Mutating an antibody Fv against viral protein 242L

The antibody covered a largely helical surface, bordered by strands and loops, on the putative GIY-YIG domain-containing protein 242L of Invertebrate iridescent virus 6. All structures and binding effects here were model predictions, and experiments might show otherwise.

Target sequence: MEEKNGWNIYMVTMKNGNIYTGISNNVLKRFDTHCNGKGAKCLRGKGPLKLSWFSKANYSHGEAASLEYTIKKQTKKVKLQIIKLNVLDVKTFLNGKMK

Starting antibody: VH: EVQLVESGGGLVQPGGSLRLSCAASGFTFSDYIMNWVRQAPGKGLEWVGEIFPLDLLLTTHYAESVKGRFTISRDDSKNSLYLQMNSLKTEDTAVYYCARLDYDYLDDGGTAYFFDPWGQGTTVTVSS VL: DIVMTQTPLSLSVTPGQPASISCKSSQSLDEGDGLSFLNWVLQKPGQSPQRLIYEVSILASGVPDRFSGSGSGTDFTLKISRVEAEDVGVYYCMQLLELSTFGQGTKLEIK

This is the structural model for those sequences.
Amino acid sequence: MEEKNGWNIYMVTMKNGNIYTGISNNVLKRFDTHCNGKGAKCLRGKGPLKLSWFSKANYSHGEAASLEYTIKKQTKKVKLQIIKLNVLDVKTFLNGKMK
Amino acid sequence: EVQLVESGGGLVQPGGSLRLSCAASGFTFSDYIMNWVRQAPGKGLEWVGEIFPLDLLLTTHYAESVKGRFTISRDDSKNSLYLQMNSLKTEDTAVYYCARLDYDYLDDGGTAYFFDPWGQGTTVTVSS
Amino acid sequence: DIVMTQTPLSLSVTPGQPASISCKSSQSLDEGDGLSFLNWVLQKPGQSPQRLIYEVSILASGVPDRFSGSGSGTDFTLKISRVEAEDVGVYYCMQLLELSTFGQGTKLEIK
Repeated sequence: MEEKNGWNIYMVTMKNGNIYTGISNNVLKRFDTHCNGKGAKCLRGKGPLKLSWFSKANYSHGEAASLEYTIKKQTKKVKLQIIKLNVLDVKTFLNGKMK
Repeated sequence: EVQLVESGGGLVQPGGSLRLSCAASGFTFSDYIMNWVRQAPGKGLEWVGEIFPLDLLLTTHYAESVKGRFTISRDDSKNSLYLQMNSLKTEDTAVYYCARLDYDYLDDGGTAYFFDPWGQGTTVTVSS
Repeated sequence: DIVMTQTPLSLSVTPGQPASISCKSSQSLDEGDGLSFLNWVLQKPGQSPQRLIYEVSILASGVPDRFSGSGSGTDFTLKISRVEAEDVGVYYCMQLLELSTFGQGTKLEIK
């Protein structure tokens, strides 16, 4: 079930230190699109951008969307922990945080 | 066909309890955040609460008006969402809908979220 | 909680005429990730709510192009360029930025 997918969650850090959370089935291409000003509206003109983290675990598209929604509701502190700890699988991290 | 079907509504006294069910079909239920929304007679929509996928965590959030009295749960093996309502008040009288939080992955890389589908609703009447 | 305020609460329109519904939020719905978490939901008479417009301006599948959505920050608008009989119902704006909240609803009737 969990292996049917190629979606990852990623974080981009803007010049001002704000963190953008996204999902993609090709993170490196998606990040390049952001850097070329063709991606997310909120990232345009906010460079230099840094791809600060992306999940090593893969998810289905629906699962990735639910996780993105969940992570977007987390504090900046939690997002920085995901980056600092190089979290492999956000499901494991979020479940551990909430236990 | 993606469907949500609520059941379990009825007449109950103030202070009583009732459990609502929402049966899901046509999608991978375990992947999705699920919601309860209610509508009092002649009134607008009021969000009641949400429950996240179980493999993330049993994470639930509630509107202040129901916090401490209502509990949302899910059983992914039965594709079912539940609302346990305790300490019911007359102001809890409403049609209760379940709704899936669905998404659209946009060309700019953002993800848009919306409720789709909604169930047909089940009616709860709390009267003294 | 984010308070969503709709105006007008009721609207009576001659068929073929335009309609406009305003929705104001108590705080910005523009998240730093470039999305505005503003949706419109329609409840036709005797029916369950259904999605209408999401991400401010994206029409749900099957919604005719006489509907449009616009706005940003705290101010959002739904427009119908030419009202038809099938458009009757109650229109709600809603936000998904925090714990979801709905506007009070705007009842659209045919005059």

HC and LC mark the antibody's heavy and light chains, each numbered sequentially, and residues without a prefix belong to the target. Each variant was made from the parent sequence, the best design up to that point.

Variant 1 changed D to G at HC position 55, E to N at LC position 31 and L to E at LC position 35. HC D55 had formed a salt bridge with K91 but sat near E63, LC E31 had paired with K72, and LC L35 had no stable partner. Computed binding went up, and all three mutations were kept. LC E35 took over the K72 salt bridge, while glycine may have relieved repulsion from E63.

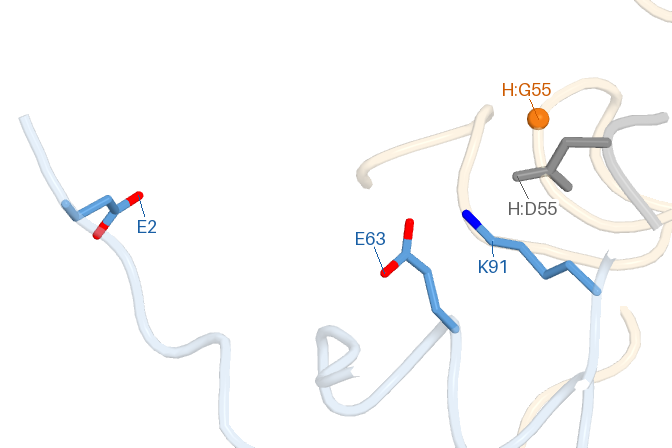
D to G at HC position 55 near E63 and K91, with the old side chain gray, the new orange and target residues blue. Here and below, any dashes link polar atoms that lie close in one sampled model; the text follows the consensus of the predictions, so the two can differ.

Variant 2 changed L to D at HC position 56, L to Q at HC position 57 and E to Q at LC position 35. Both leucines had lain against L67 and nearby helical residues, and LC E35 had bridged to K72. Predicted binding improved greatly, making this the parent sequence. HC Q57 rested on N95 and K99, while the other two only grazed the target. These sparser contacts did not explain the gain.

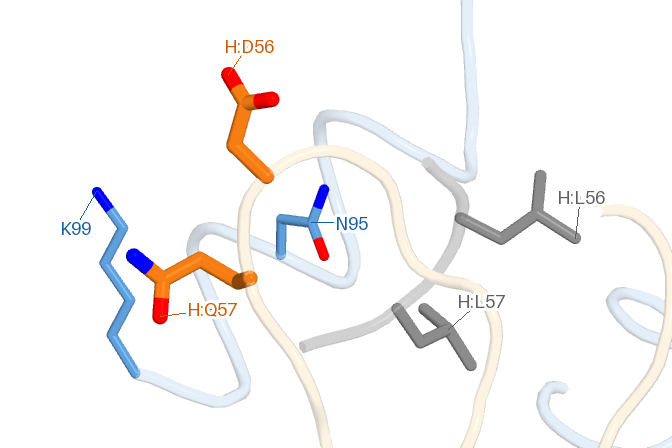
L to D at HC position 56 and L to Q at 57 near N95 and K99, with the old binder overlaid on the new pose.

Variant 3 changed L to M at HC position 101, D to W at HC position 108 and E to W at LC position 98. The old residues had touched Y69, A40 and K73, respectively. It was predicted to bind far more weakly and could not be placed reliably. Two bulky tryptophans may have been hard to accommodate.

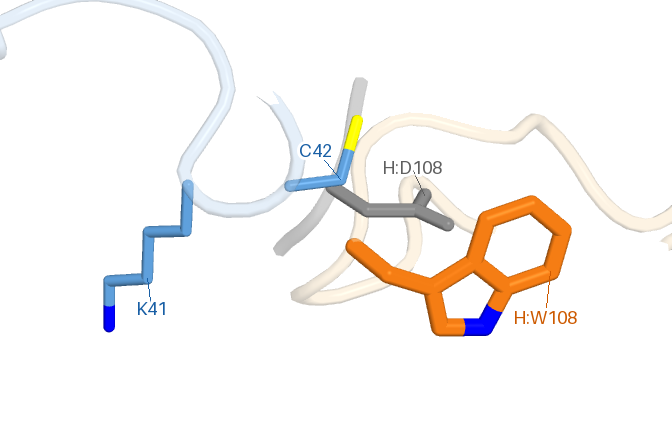
D to W at HC position 108 near K41 and C42, with the old binder overlaid on the new pose.

Variant 4 changed D to S at HC position 56, D to K at HC position 108 and N to Q at LC position 31. HC D108 had bonded to the A40 backbone, while the others brushed N95 and K72. Computed binding fell sharply. HC K108 bonded to the K38 and K41 backbones but approached R44, suggesting repulsion between positive charges.

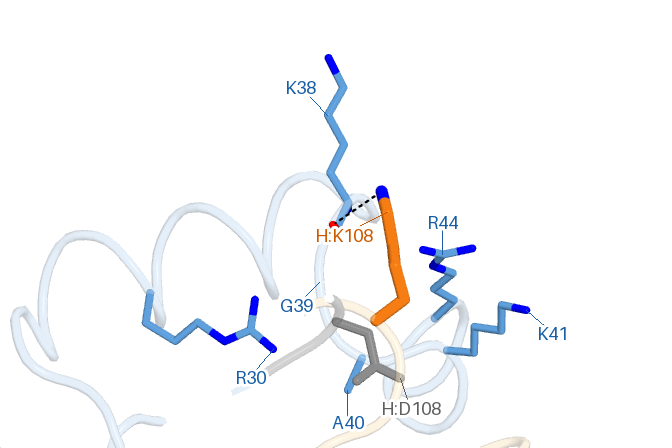
D to K at HC position 108, with K38, A40, K41 and R44.

Variant 5 altered the HC: F to L at position 52, Q to G at 57 and Y to E at 105. The phenylalanine had touched T70, the glutamine N95 and K99, and the tyrosine W7, I23 and H61. It was predicted to bind more tightly and became the parent sequence. HC L52 still met T70, but the other two largely let go, leaving the improvement unexplained.

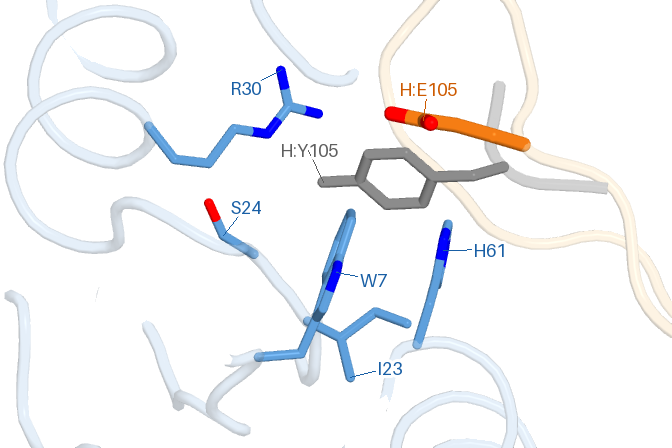
Y to E at HC position 105, with W7, I23 and H61.

Variant 6 changed L to F at HC position 52, G to E at LC position 32 and S to I at LC position 36. The leucine had touched T70, the glycine had skimmed C42, and the serine had no lasting contact. Computed binding went down, although LC E32 paired with K79 and HC F52 reached M98. HC L54 lost its hold on L94 and N95, which perhaps outweighed those additions.

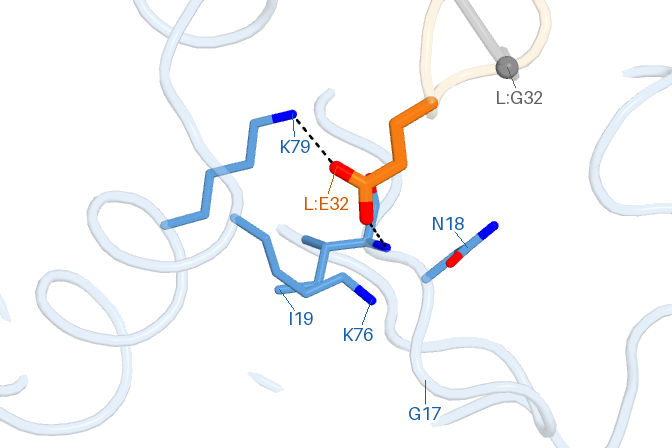
G to E at LC position 32, with N18, I19 and K79.

Variant 7 changed D to P at HC position 56, T to V at HC position 111 and D to E at LC position 33. HC D56 had brushed N95, HC T111 had hydrogen-bonded to E68, and LC D33 had lain on Y20 while bridging to K72. The set was predicted to impair binding. LC E33 paired with both K72 and K79, but valine, lacking a hydroxyl, gave up the E68 bond, a plausible cost.

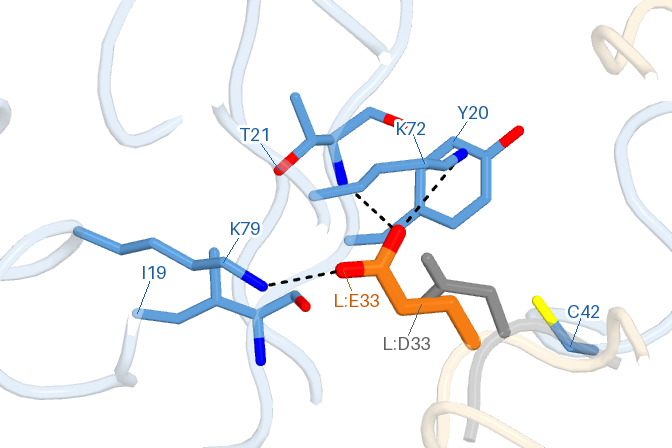
D to E at LC position 33, with Y20, K72 and K79.

Variant 8 changed D to N at HC position 31, L to A at HC position 54 and D to Y at LC position 33. HC D31 had bonded to S60 and S66 near E63, HC L54 had covered L94, and LC D33 had paired with K72. Predicted binding dropped steeply. HC N31 kept those bonds, but alanine left L94 and tyrosine traded the salt bridge for packing around Y20. Either loss could have mattered.

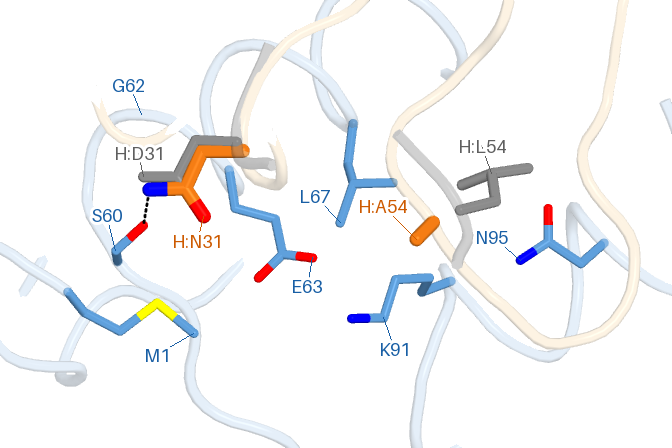
D to N at HC position 31 and L to A at 54, with S60, E63, K91 and N95.

Variant 9 changed L to F at HC position 52, D to G at HC position 56 and D to N at LC position 33. Their partners had included T70, N95 (faintly) and K72, respectively. It was predicted to bind much more weakly. LC N33 still touched K72, but a neutral amide cannot form a salt bridge. That may have contributed, as may the loss of HC L54's contacts.

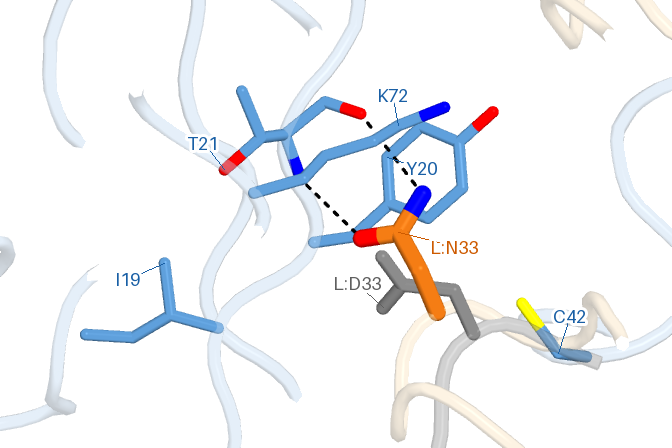
D to N at LC position 33, with Y20, T21 and K72.

Variant 10 altered the HC: D to N at position 31, G to M at 110 and T to K at 111. The aspartate had bonded to S60, the glycine had grazed Y20 and R30, and the threonine had bonded to E68. Computed binding went far down. HC K111 paired with E68 and HC M110 met A40 and C42, but HC N31 lost S60 and HC Y103 left H61. Extra bulk may have shifted the loops.

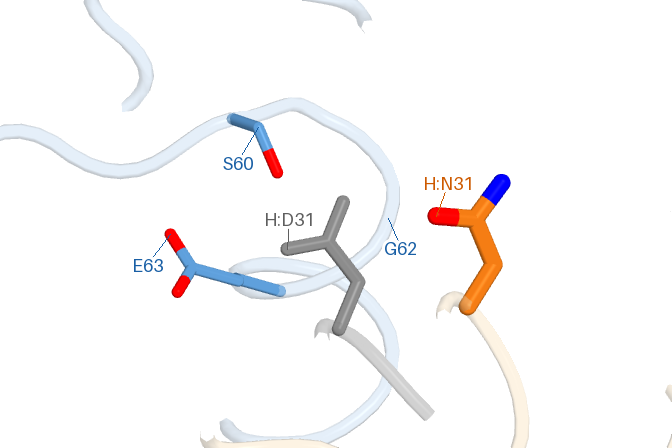
D to N at HC position 31, with S60, G62 and E63.

Variant 11 also altered the HC: Y to F at position 103, D to S at 108 and T to Y at 111. These had hydrogen-bonded to G62, R30 and E68, respectively. The mutations were predicted to impair binding. HC F103 kept its ring packing, HC S108 met K41 and HC Y111 reached H61, apparently too little to replace the original bonds.

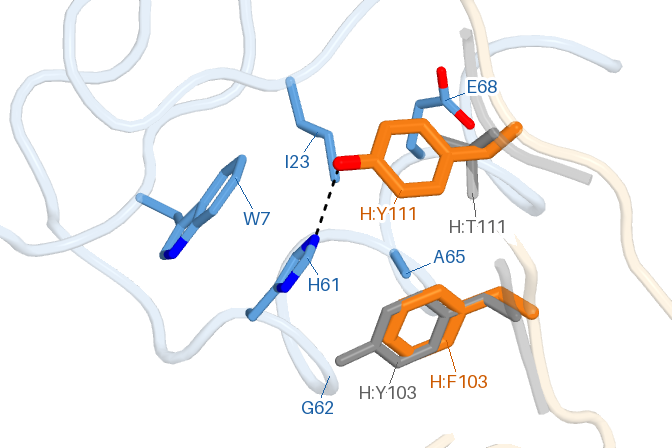
Y to F at HC position 103 and T to Y at 111, with H61, G62, A65 and E68.

Variant 12 changed D to E at HC position 31, D to S at HC position 56 and L to V at LC position 97. HC D31 had bonded to S60 and S66, while the others skimmed N95 and K73. Computed binding was essentially unchanged, and the parent sequence stayed. HC E31 preserved the charge and both bonds. LC E98 lost its backbone bond to K73, but LC V97 gained one, perhaps compensating.

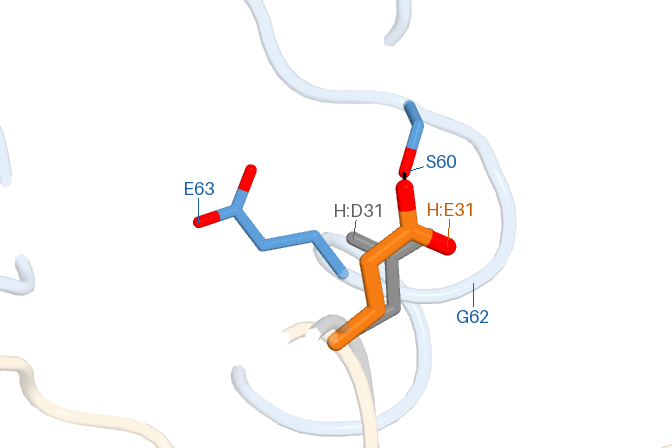
D to E at HC position 31, with S60, G62 and E63.

Variant 13 altered the HC: L to D at position 54, Y to N at 103 and G to Q at 109. The leucine had covered L94, the tyrosine had spanned H61, G62 and A65, and the glycine had brushed R30. Predicted binding weakened greatly. HC N103 retained only A65 and the others made glancing contacts, so lost packing was a likely cause.

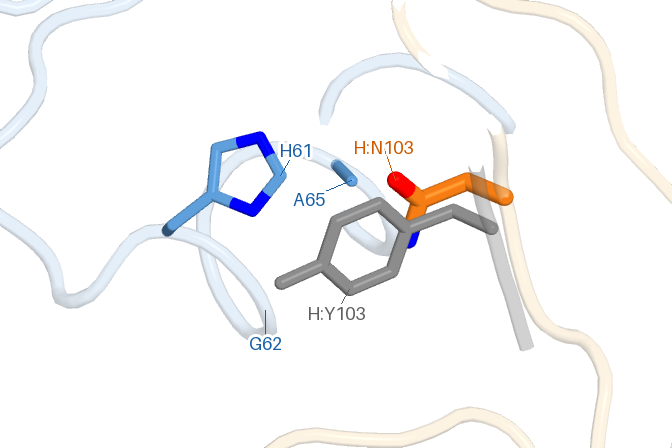
Y to N at HC position 103, with H61, G62 and A65.

Variant 14 altered the HC: P to I at position 53, D to S at 56 and T to N at 111. The proline had grazed S66 and K91, the aspartate had skimmed N95, and the threonine had bonded to E68. Computed binding fell heavily, though HC N111 kept that bond. HC I53 settled on S66 and L67 while HC L52 and HC L54 lost their contacts, suggesting that proline had helped shape the loop.

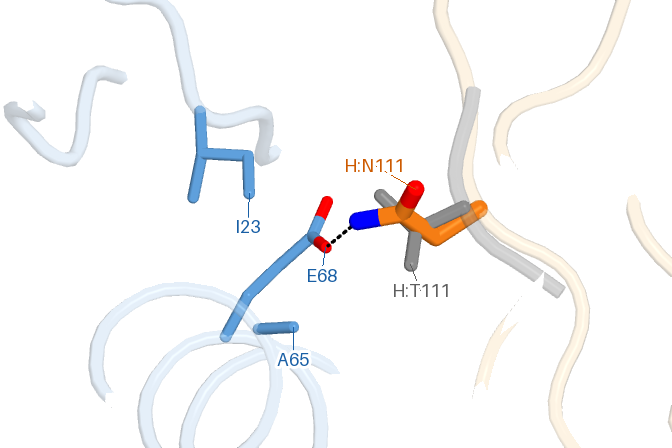
T to N at HC position 111, with I23, A65 and E68.

Variant 15 changed G to S at HC position 110, G to E at LC position 32 and D to N at LC position 33. The glycines had made only light contact, and LC D33 had paired with K72. It was predicted to bind more weakly. LC E32 gained a salt bridge to K79, which seemingly did not make up for the one lost at K72.

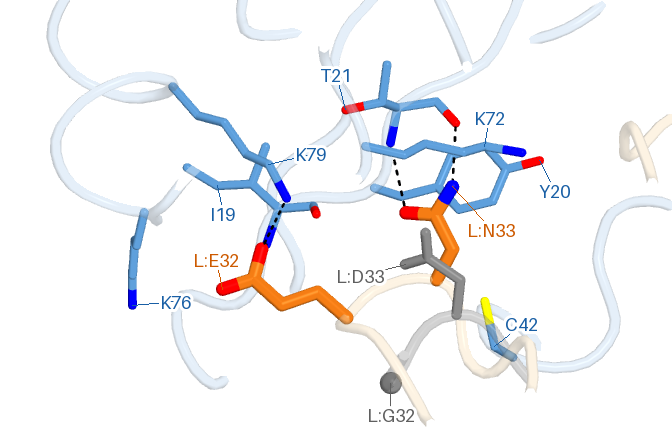
G to E at LC position 32 and D to N at 33, with Y20, K72 and K79.

Variant 16 altered the HC: D to H at position 31, I to Q at 33 and Y to F at 113. The aspartate had bonded to S60, the isoleucine had lain against S66 and Y69, and the tyrosine had hydrogen-bonded to A65, E68 and Y69. Computed binding dropped sharply, with no trustworthy placement. Disturbing several contacts along one helix may have undone the fit.

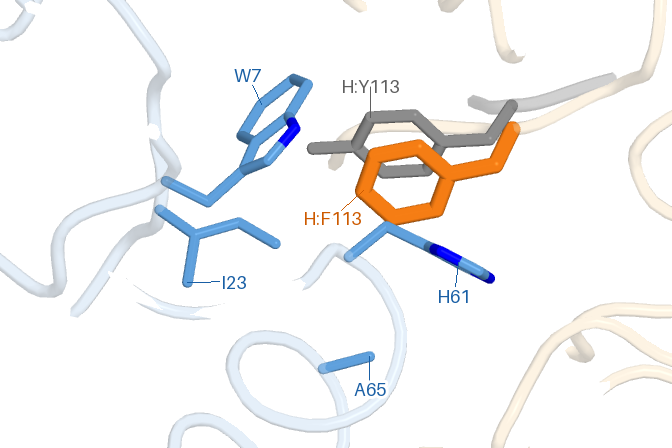
Y to F at HC position 113 near H61 and A65, with the old binder overlaid on the new pose.

Variant 17 changed D to R at HC position 31, Y to W at HC position 113 and S to K at LC position 100. HC D31 had bonded to S60 and HC Y113 to A65, E68 and Y69, while LC S100 brushed Y69. Computed binding probably went down. HC R31 paired with E3 and LC K100 bonded to Y69, but tryptophan kept only the A65 hydrogen bond, a possible cost.

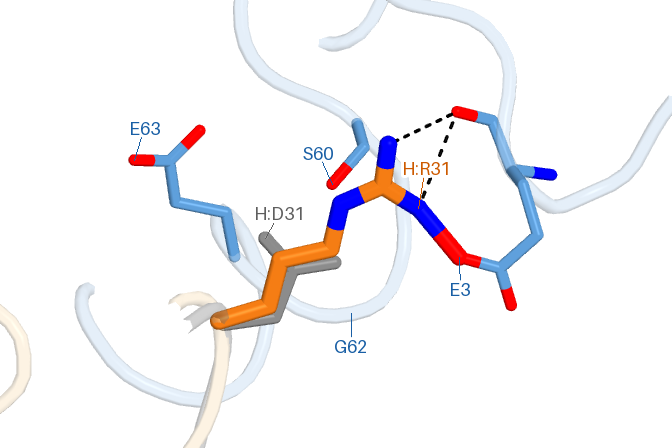
D to R at HC position 31, with E3, S60 and E63.

Variant 18 changed D to H at HC position 31, D to R at HC position 108 and D to M at LC position 33. These aspartates had engaged S60, R30 and K72, respectively. The set was predicted to impair binding severely. HC H31 kept S60, but HC R108 only skimmed the A40 loop and LC M33 packed around Y20 without a salt bridge. Removing acids near basic target residues was a plausible cause.

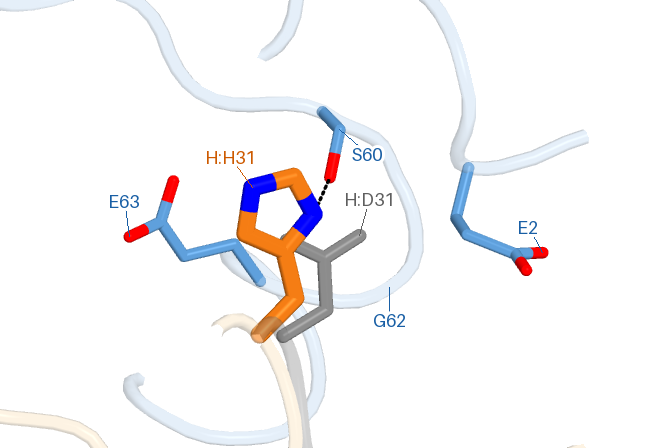
D to H at HC position 31, with S60, G62 and E63.

Variant 5 was the best overall, predicted to bind far more tightly than the start, with a confidently modelled interface. It carried HC L52, HC G55, HC D56, HC G57, HC E105, LC N31 and LC Q35.

Final antibody: VH: EVQLVESGGGLVQPGGSLRLSCAASGFTFSDYIMNWVRQAPGKGLEWVGEILPLGDGLTTHYAESVKGRFTISRDDSKNSLYLQMNSLKTEDTAVYYCARLDYDELDDGGTAYFFDPWGQGTTVTVSS VL: DIVMTQTPLSLSVTPGQPASISCKSSQSLDNGDGQSFLNWVLQKPGQSPQRLIYEVSILASGVPDRFSGSGSGTDFTLKISRVEAEDVGVYYCMQLLELSTFGQGTKLEIK

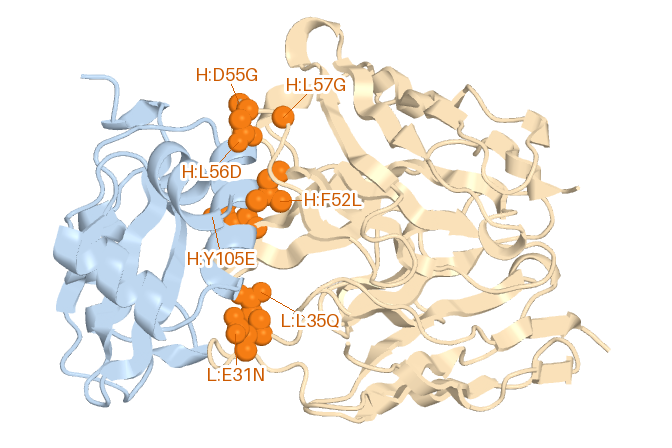
The final complex, with the target pale blue, the antibody pale orange and side chains that differ from the start as orange spheres.

Because mutations came in groups, preferences at single positions remained inferences. Along the helix from H61 to K73, the predictions favored tyrosines at HC 103 and 113 for both packing and hydrogen bonding, aliphatic side chains at HC 33, 52 and 101 against Y69 and T70, and threonine at HC 111 facing E68. Around that core they favored aspartate or glutamate at HC 31 by S60, aspartate at LC 33 against K72, and HC P53 beside HC L54, which held L94 and N95. They disfavored bulky or positive residues at HC 108, losing the charge at LC 33, and trading established core contacts for new ones at the rim.